Notebook on a computed minibinder series against a bacterial response regulator

The target was a response regulator from bacteria, a member of the family of signalling proteins that are typically switched by phosphorylation of an aspartate. The chain modelled may be one domain of a longer protein.

Target sequence: MSDNDRRILYIEDDPYSRVLVHRVLTARGYTVLEAEDGTTGITIAQEVVPDLILMDLSMPGMDGYEVSRRIKSIPQLQHIPIVALTAHAMRGDREKALAAGCNGYIPKPIDIKSLPEQIARFLEARGKGQEARSKRQRDKQDKGKVFL

The binder was a minibinder of 94 residues, mostly helical.

Starting binder sequence: DEEEDFSEEDKQIFLSFEIALLSVLSRIRFEERENGKKSKEYIRRELEKEAKKQLKKYEKASPKVRKRMREIFERLMSKLDGDDIDDLIELLRQ

Co-folded model of the target and the binder:
């Protein structure tokens, strides 16, 4: 019941790709929320504040880097790790994902045996970033009023 | 009623089996995007290999559990001749 209560938002327009990832992650105790596009994904992220966002960069008609930048520009969401799924694991794609604020990437085809462990590692890294962010918020409060 | 007779451990075996089959389908679907459609005979052989591996992995499971595993596989195979890989994946959604 511990960390397996985590909520994963999966942004993917392909219903068949959603089946595989949904089944694998729910089998490990994650709650999986699905979005068919970036706009819906951002809306759900704002309403739910998931623990991790998994985003397929291969979706036609969607600039996944822009979606990542938008999510990271929202203060309530900027701490949430965004993990990109990409068919192109070339160095250029990884650098673009990192520049857009993605916290990591997973190349396709997804290794479904290792996917839950990869998710867990990004969630653990979120914990460390969350602690640092909380300290920064506390420091601002101690120094006076901050409008953010 | 037979559904209610399976333990939680048995249900995890069925889930693991279905995920293993989905893993094969996902790999083939990726291969099709890179190298063109695969024949239905190729898909059948790859799924059969995985099903046999899983049945060997669970060789000590009860005959009832192993029978249900075979039924899951046969349901998938019954759709293979008329459907593409997406339809097979949809069959394993639930």
């Amino acid at each position: 019941m511990s960390d397996n209560d985590r909520r994963i938002l999966y942004i993917e327009d392909d219903p068949y790709s959603r089946v595989l990832v949904h089944r694998v992650l729910t089998a490990r105790g994650y709650t999986v929320l699905e979005a068919e596009d970036g706009t819906t994904g951002i809306t759900i992220a704002q309403e739910v504040v998931p623990d991790l966002i998994l985003m397929d960069l291969s979706m036609p008609g969607m600039d996944g880097y822009e979606v990542s930048r938008r999510i990271k520009s929202i203060p309530q969401l900027q701490h949430i790790p965004i993990v990109a799924l990409t068919a192109h694991a070339m160095r250029g794609d990884r650098e673009k994902a990192l520049a857009a604020g993605c916290n990591g990437y997973i190349p396709k085809p997804i290794d479904i045996k290792s996917l839950p462990e990869q998710i867990a590692r990004f969630l653990e890294a979120r914990g460390k970033g969350q602690e640092a962010r909380s300290k920064r918020q506390r420091d601002k409060q101690d120094k006076g009023k901050v409008f953010l | 009623d037979e559904e209610e007779d399976f333990s939680e451990e048995d249900k995890q075996i069925f889930l693991s089996f279905e995920i293993a089959l989905l893993s094969v389908l996902s790999r083939i679907r990726f291969e099709e995007r890179e190298n063109g459609k695969k024949s239905k005979e190729y898909i059948r052989r790859e799924l059969e290999k995985e099903a046999k591996k899983q049945l060997k992995k669970y060789e000590k499971a009860s005959p009832k559990v192993r029978k249900r595993m075979r039924e899951i596989f046969e349901r998938l195979m019954s759709k293979l001749d008329g459907d593409d890989i997406d339809d097979l994946i949809e069959l394993l959604r639930q």

The site on the target was centred on the helix from Pro15 to Ala27, with Asp14 in the loop just before it and Lys108, Pro109 and Ile112 in a second loop nearby. It mixed a greasy surface (Val19, Leu20, Val24, Ala27, Ile112) with charged residues: Arg18, Arg23 and Lys108 positive, Asp14 negative.

The binder met this site with its first and fourth helices. On helix 1, Leu15, Ile19, Leu22, Ser23 and Ser26 lay against the target's nonpolar side chains, Glu18 formed a salt bridge with target Arg23, Arg29 paired with target Asp14, and Phe30 covered target Lys108 and Pro109. On helix 4, Asp86 and Ile89 touched target Tyr16, and Leu92 made a hydrogen bond to target Arg23 through its backbone. Arg93, in the tail, rested on target Val19.

Both the structures and the rankings here were computed by prediction at the binding interface; nothing was measured. Each round changed the working design, and mutations were carried forward only when the result ranked higher.

Round 1 combined Ser23 to Tyr on helix 1 with Glu90 to Phe on helix 4. The pair ranked far lower than the working design, which stayed as it was. Ser23 had sat against target Ile112, while Glu90 had made only marginal contact with target Tyr16. The new complex was not predicted with confidence, so the contacts of Tyr23 and Phe90 could not be read. Two much larger side chains may have been hard to fit, but the round could not say which did the harm.

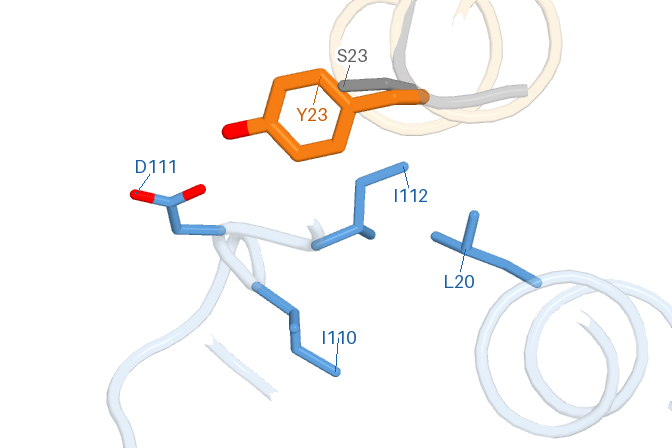
Close-up of Ser23 to Tyr laid onto the earlier pose, with the old side chain gray, the new one orange, and target Leu20, Ile110, Asp111 and Ile112 blue. Here and below, any dashes link polar atoms that lie close in one sampled model; a bond that most other predictions lack is treated as absent in the text.

Round 2 made one mutation, Leu22 to Asp, in the middle of helix 1. It dropped far down the ranking and was not kept. Leu22 had been in contact with target Val19, Leu20 and Arg23, two of them nonpolar. With Asp there, no reliable complex was predicted. The likely reason is that a charged side chain is a poor partner for a largely greasy patch, and since the mutation stood alone, the loss belongs to it.

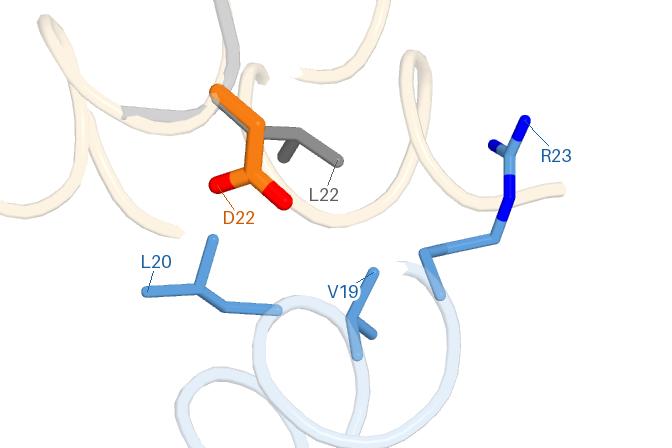
Close-up of Leu22 to Asp laid onto the earlier pose, with target Val19, Leu20 and Arg23.

Round 3 paired Glu18 to Arg on helix 1 with Asp86 to Trp on helix 4. Far lower again was the verdict, and the working design did not change. Glu18 had held its salt bridge with target Arg23, and Asp86 had lain against target Tyr16. Neither replacement could be placed with confidence. Arg18 would bring positive charge towards a positive target residue, which probably hurt, though the large Trp86 may have contributed as well.

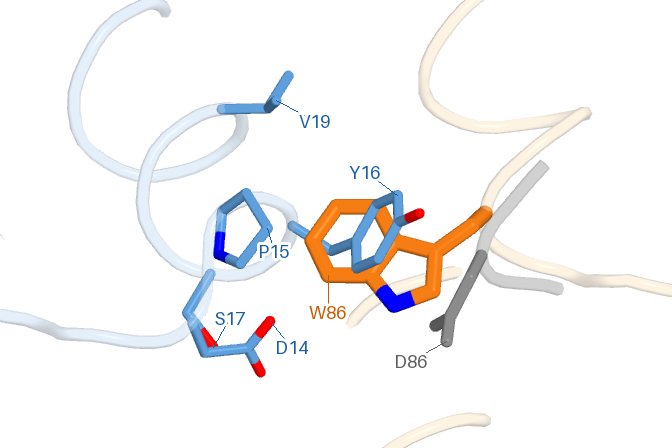
Close-up of Asp86 to Trp laid onto the earlier pose, with target Asp14, Pro15, Tyr16, Ser17 and Val19.

Round 4 took Phe30 to Met, near the end of helix 1, together with Arg93 to His in the tail. This double mutant ranked far lower and was dropped. Phe30 had covered target Lys108 and Pro109, and Arg93 had rested on target Val19; afterwards neither position had a dependable placement. Met is nonpolar like Phe but lacks its aromatic ring, which may matter beside a lysine and a proline. The two effects could not be separated.

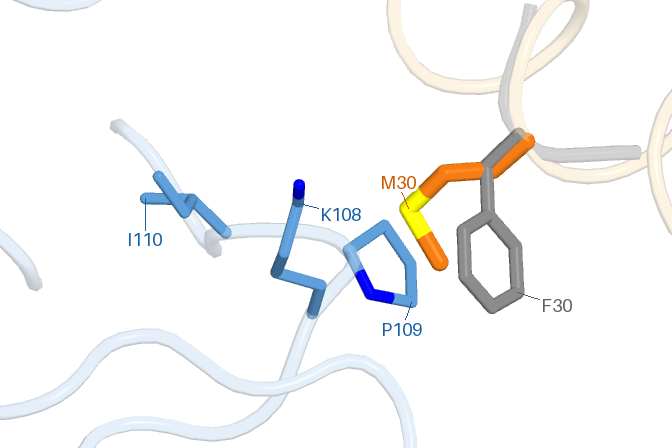
Close-up of Phe30 to Met laid onto the earlier pose, with target Lys108, Pro109 and Ile110.

Round 5 changed two leucines to their isomer: Leu22 to Ile on helix 1 and Leu92 to Ile on helix 4. Mild as they look, together they ranked far lower, and both leucines stayed. Leu22 had touched target Val19, Leu20 and Arg23, while Leu92 had contributed its backbone hydrogen bond to target Arg23. No confident complex came back. Size and polarity hardly change between Leu and Ile, so a sensitivity to side-chain shape is a possible reading, at one position or both.

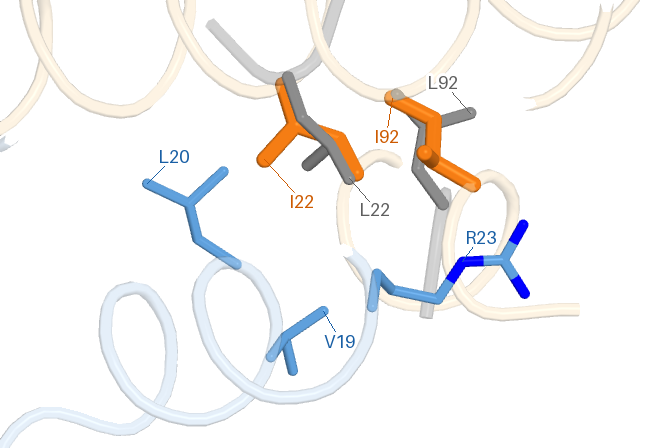
Close-up of Leu22 to Ile and Leu92 to Ile, with target Val19, Leu20 and Arg23.

Round 6 shortened one side chain on helix 4, Ile89 to Val. It ranked lower, by a plain margin, and Ile89 was retained. Ile89 had sat against target Tyr16 and Val19; Val89 touched target Pro15 and Tyr16 instead, in a shifted pose. Binder Leu25 gained target Tyr16 and Ser26 gained a hydrogen bond to target Ser17, but Leu15 lost target Ala27, Leu22 lost target Arg23 and Ser23 lost target Ile112. The smaller side chain perhaps filled the space less well.

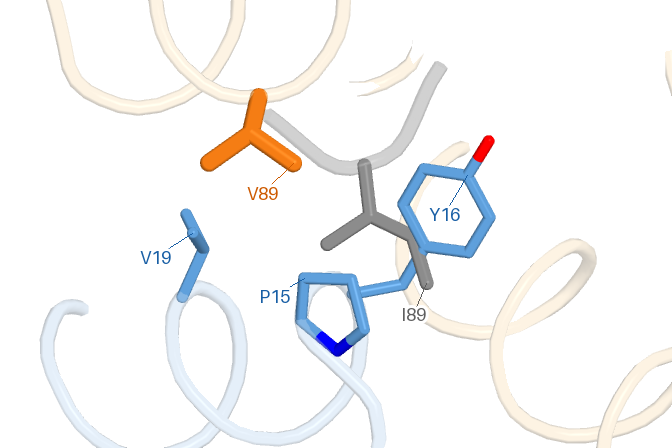
Close-up of Ile89 to Val, the old binder laid onto the new pose, with target Pro15, Tyr16 and Val19.

Round 7 joined Asp86 to Gly on helix 4 with Arg93 to Glu in the tail. The working design held its place, as this variant ranked far lower. Asp86 had been against target Tyr16 and Arg93 against target Val19, and the prediction gave no trustworthy contacts for either replacement. Gly has no side chain to offer Tyr16, and Glu reverses the charge at 93. Either could have done the damage.

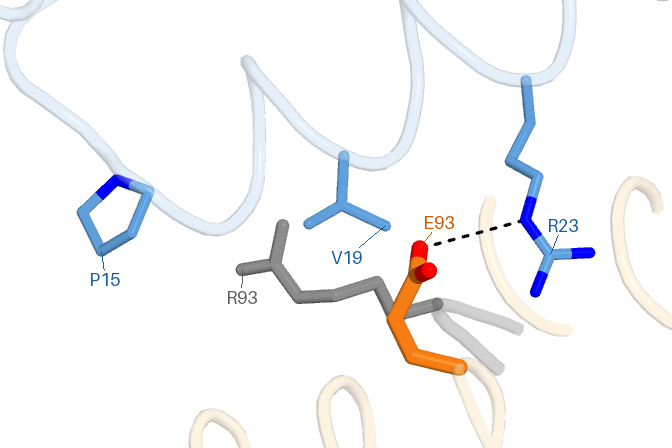
Close-up of Arg93 to Glu, with target Pro15, Val19 and Arg23.

Round 8 returned to position 89 with a larger residue, Ile89 to Tyr. This mutation ranked far lower and was rejected. Tyr89 kept target Val19, left target Tyr16, and picked up target Pro15 and a hydrogen bond to target Glu34. The pose shifted, and helix 1 lost the same contacts as in round 6: Leu15 with target Ala27, Leu22 with target Arg23, and Ser23 with target Ile112. A bulkier, more polar side chain seems to suit this spot poorly, and the added hydrogen bond did not make up for it.

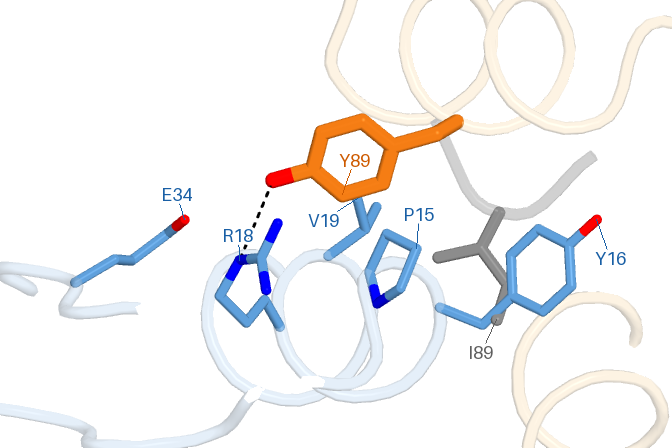
Close-up of Ile89 to Tyr, the old binder laid onto the new pose, with target Pro15, Tyr16, Arg18, Val19 and Glu34.

Round 9 again used Phe30 to Met, now with Arg93 to Asp. The outcome was far lower, and both original residues stayed. Phe30's cover over target Lys108 and Pro109 and Arg93's contact with target Val19 gave way to a complex without a confident arrangement. Losing the aromatic ring at 30 remains a plausible cause, but position 93 had changed too, this time to a negative charge, so the blame is still shared.

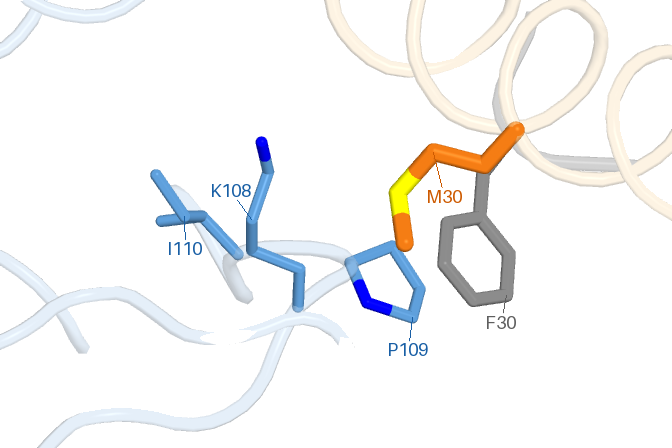
Close-up of Phe30 to Met laid onto the earlier pose, with target Lys108, Pro109 and Ile110.

Round 10 mutated Ala20 to His on helix 1. It ranked higher, and His20 entered the working design. Ala20 had made no steady contact with the target, whereas His20 lay against target Ile112, beside the contacts already made there by Ile19 and Ser23. A larger side chain probably reached a nonpolar surface that the small alanine could not.

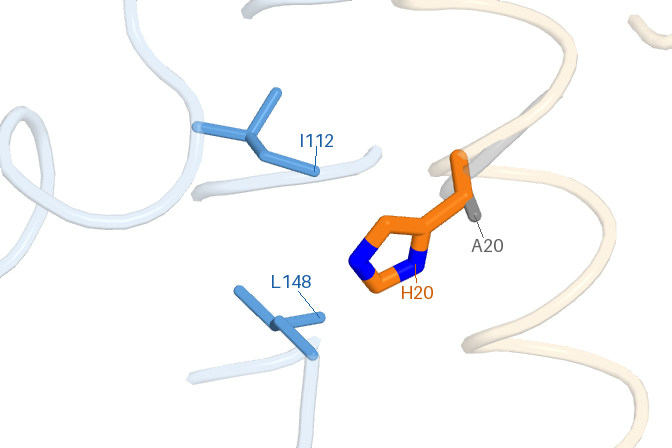
Close-up of Ala20 to His, with target Ile112 and Leu148.

Round 11 repeated Ile89 to Val, this time with His20 present. It ranked far lower than the new working design, so Ile89 stayed. Val89 once more exchanged target Val19 for target Pro15 while keeping Tyr16. Ser23, Leu25 and Ser26 each gained a contact, but Leu15 lost target Ala27, Leu22 lost target Arg23, and Arg29 lost its hydrogen bond to target Ser17. As before, the shorter side chain may leave the helix less well seated.

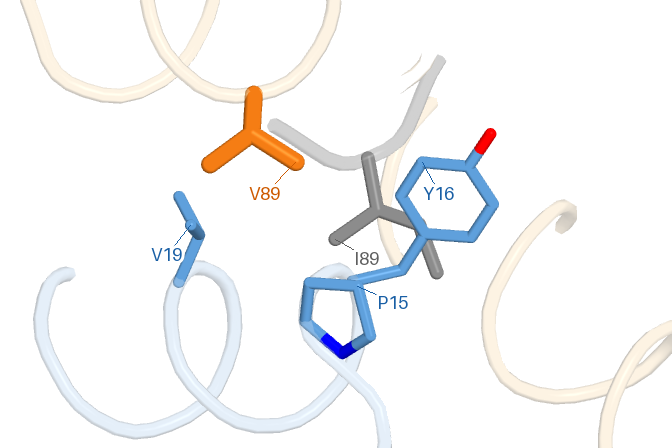
Close-up of Ile89 to Val, the old binder laid onto the new pose, with target Pro15, Tyr16 and Val19.

Round 12 altered two charges on helix 1, Glu18 to Lys and Arg33 to Asp. Together they ranked far lower and were not carried forward. Glu18 had its salt bridge with target Arg23. Arg33, in the working design, paired with target Asp14 despite lying close to the positive Lys108. Each mutation would set like charge against like, Lys18 facing Arg23 and Asp33 facing Asp14, which is the probable trouble. No confident complex emerged to show more.

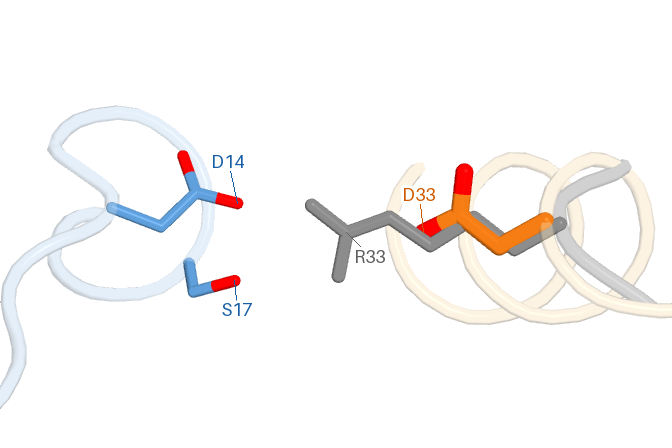
Close-up of Arg33 to Asp laid onto the earlier pose, with target Asp14 and Ser17.

Round 13 tried His20 to Tyr with Leu22 to Val, both on helix 1. The pair ranked far lower, leaving His20 and Leu22 in place. His20 had been against target Ile112 and Leu22 against target Val19 and Arg23; neither new side chain was placed reliably. Val is smaller than Leu and may cover less of the patch, but Tyr20 could equally be at fault.

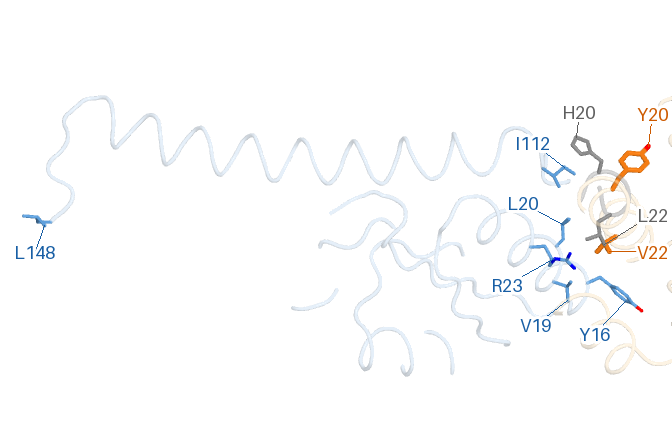
Close-up of Leu22 to Val and His20 to Tyr, with target Tyr16, Val19, Leu20, Arg23, Ile112 and Leu148.

Round 14 tested Glu18 to Lys by itself. Even alone it ranked far lower, and Glu18 remained. The salt bridge with target Arg23 disappeared, Lys18 found no steady partner on the target, and the binder settled in a different pose. Repulsion between two positive side chains is the natural inference, and here no second mutation clouds it.

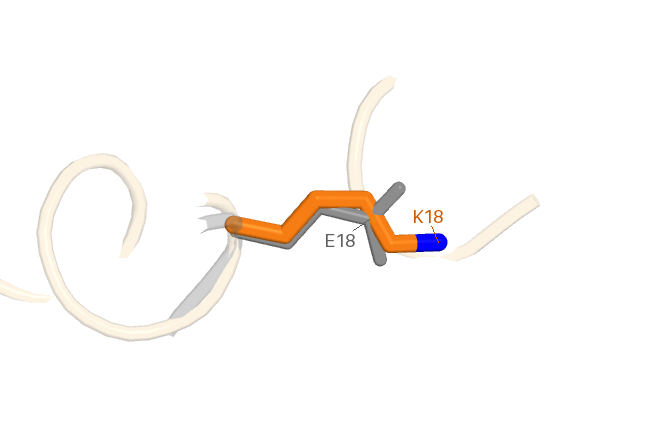
Close-up of Glu18 to Lys, the old binder laid onto the new pose, with no target residue near enough to be drawn.

Round 15 combined Pro63 to Glu on helix 3 with Leu92 to Phe on helix 4. The double mutant ranked higher, and both mutations joined the working design. Position 63 had no steady contact with the target before or after. Phe92 kept the backbone hydrogen bond to target Arg23 that Leu92 had made. The listed contacts at these positions therefore do not explain the gain, nor can it be assigned to either mutation.

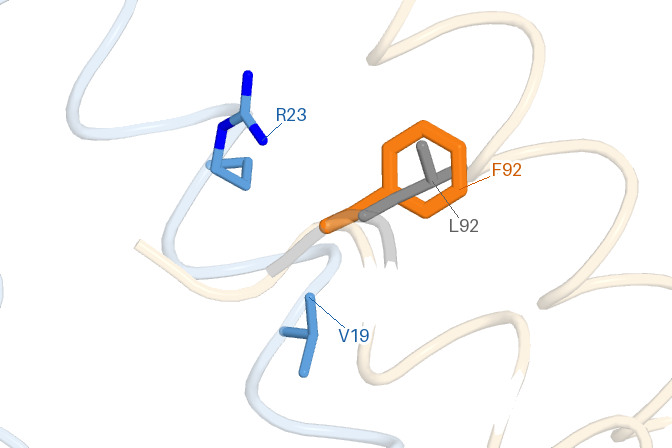
Close-up of Leu92 to Phe, with target Val19 and Arg23.

The best design overall was this last one, carrying Ala20 to His, Pro63 to Glu and Leu92 to Phe. It ranked far higher than the starting binder, and its interface was predicted with confidence.

Final binder sequence: DEEEDFSEEDKQIFLSFEIHLLSVLSRIRFEERENGKKSKEYIRRELEKEAKKQLKKYEKASEKVRKRMREIFERLMSKLDGDDIDDLIELFRQ

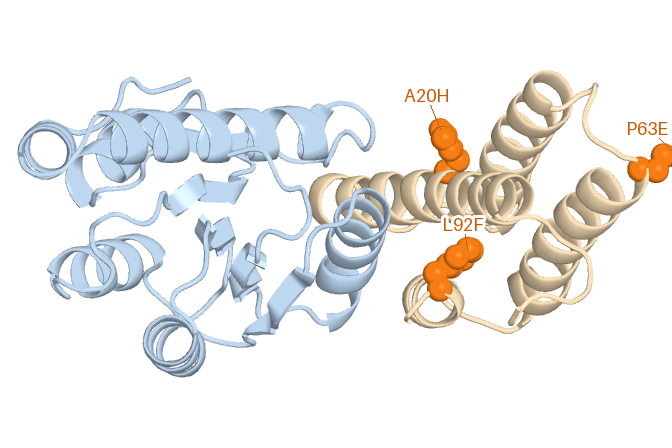
The whole final complex, with the target pale blue, the binder pale orange, and the side chains that differ from the start shown as orange spheres.

What the predictions favor for this target is a binder helix with a nonpolar face and well-placed charges. Leu15, Ile19 and Leu22 supply the greasy contacts along the target helix. At 22 an acid alone was strongly disfavored; Ile and Val also fared badly, but only beside other mutations. Position 20 gained from His, which reaches target Ile112. Position 89 wants Ile: both the shorter Val and the larger Tyr ranked lower.

Charge should oppose charge. Position 18 needs a negative side chain for target Arg23, and Lys alone was enough to undo the predicted complex. Arg29 and Arg33 suit target Asp14, although the one reversal tried at 33 came with another at 18. Phe30 looks well matched to target Lys108 and Pro109, and Asp86 and Arg93 appear worth keeping, but every test of these three was a double mutation, so that advice is tentative. So is any warning against bulk at Ser23. Phe92 is compatible with the backbone hydrogen bond to target Arg23, while its own share of the last gain remains open.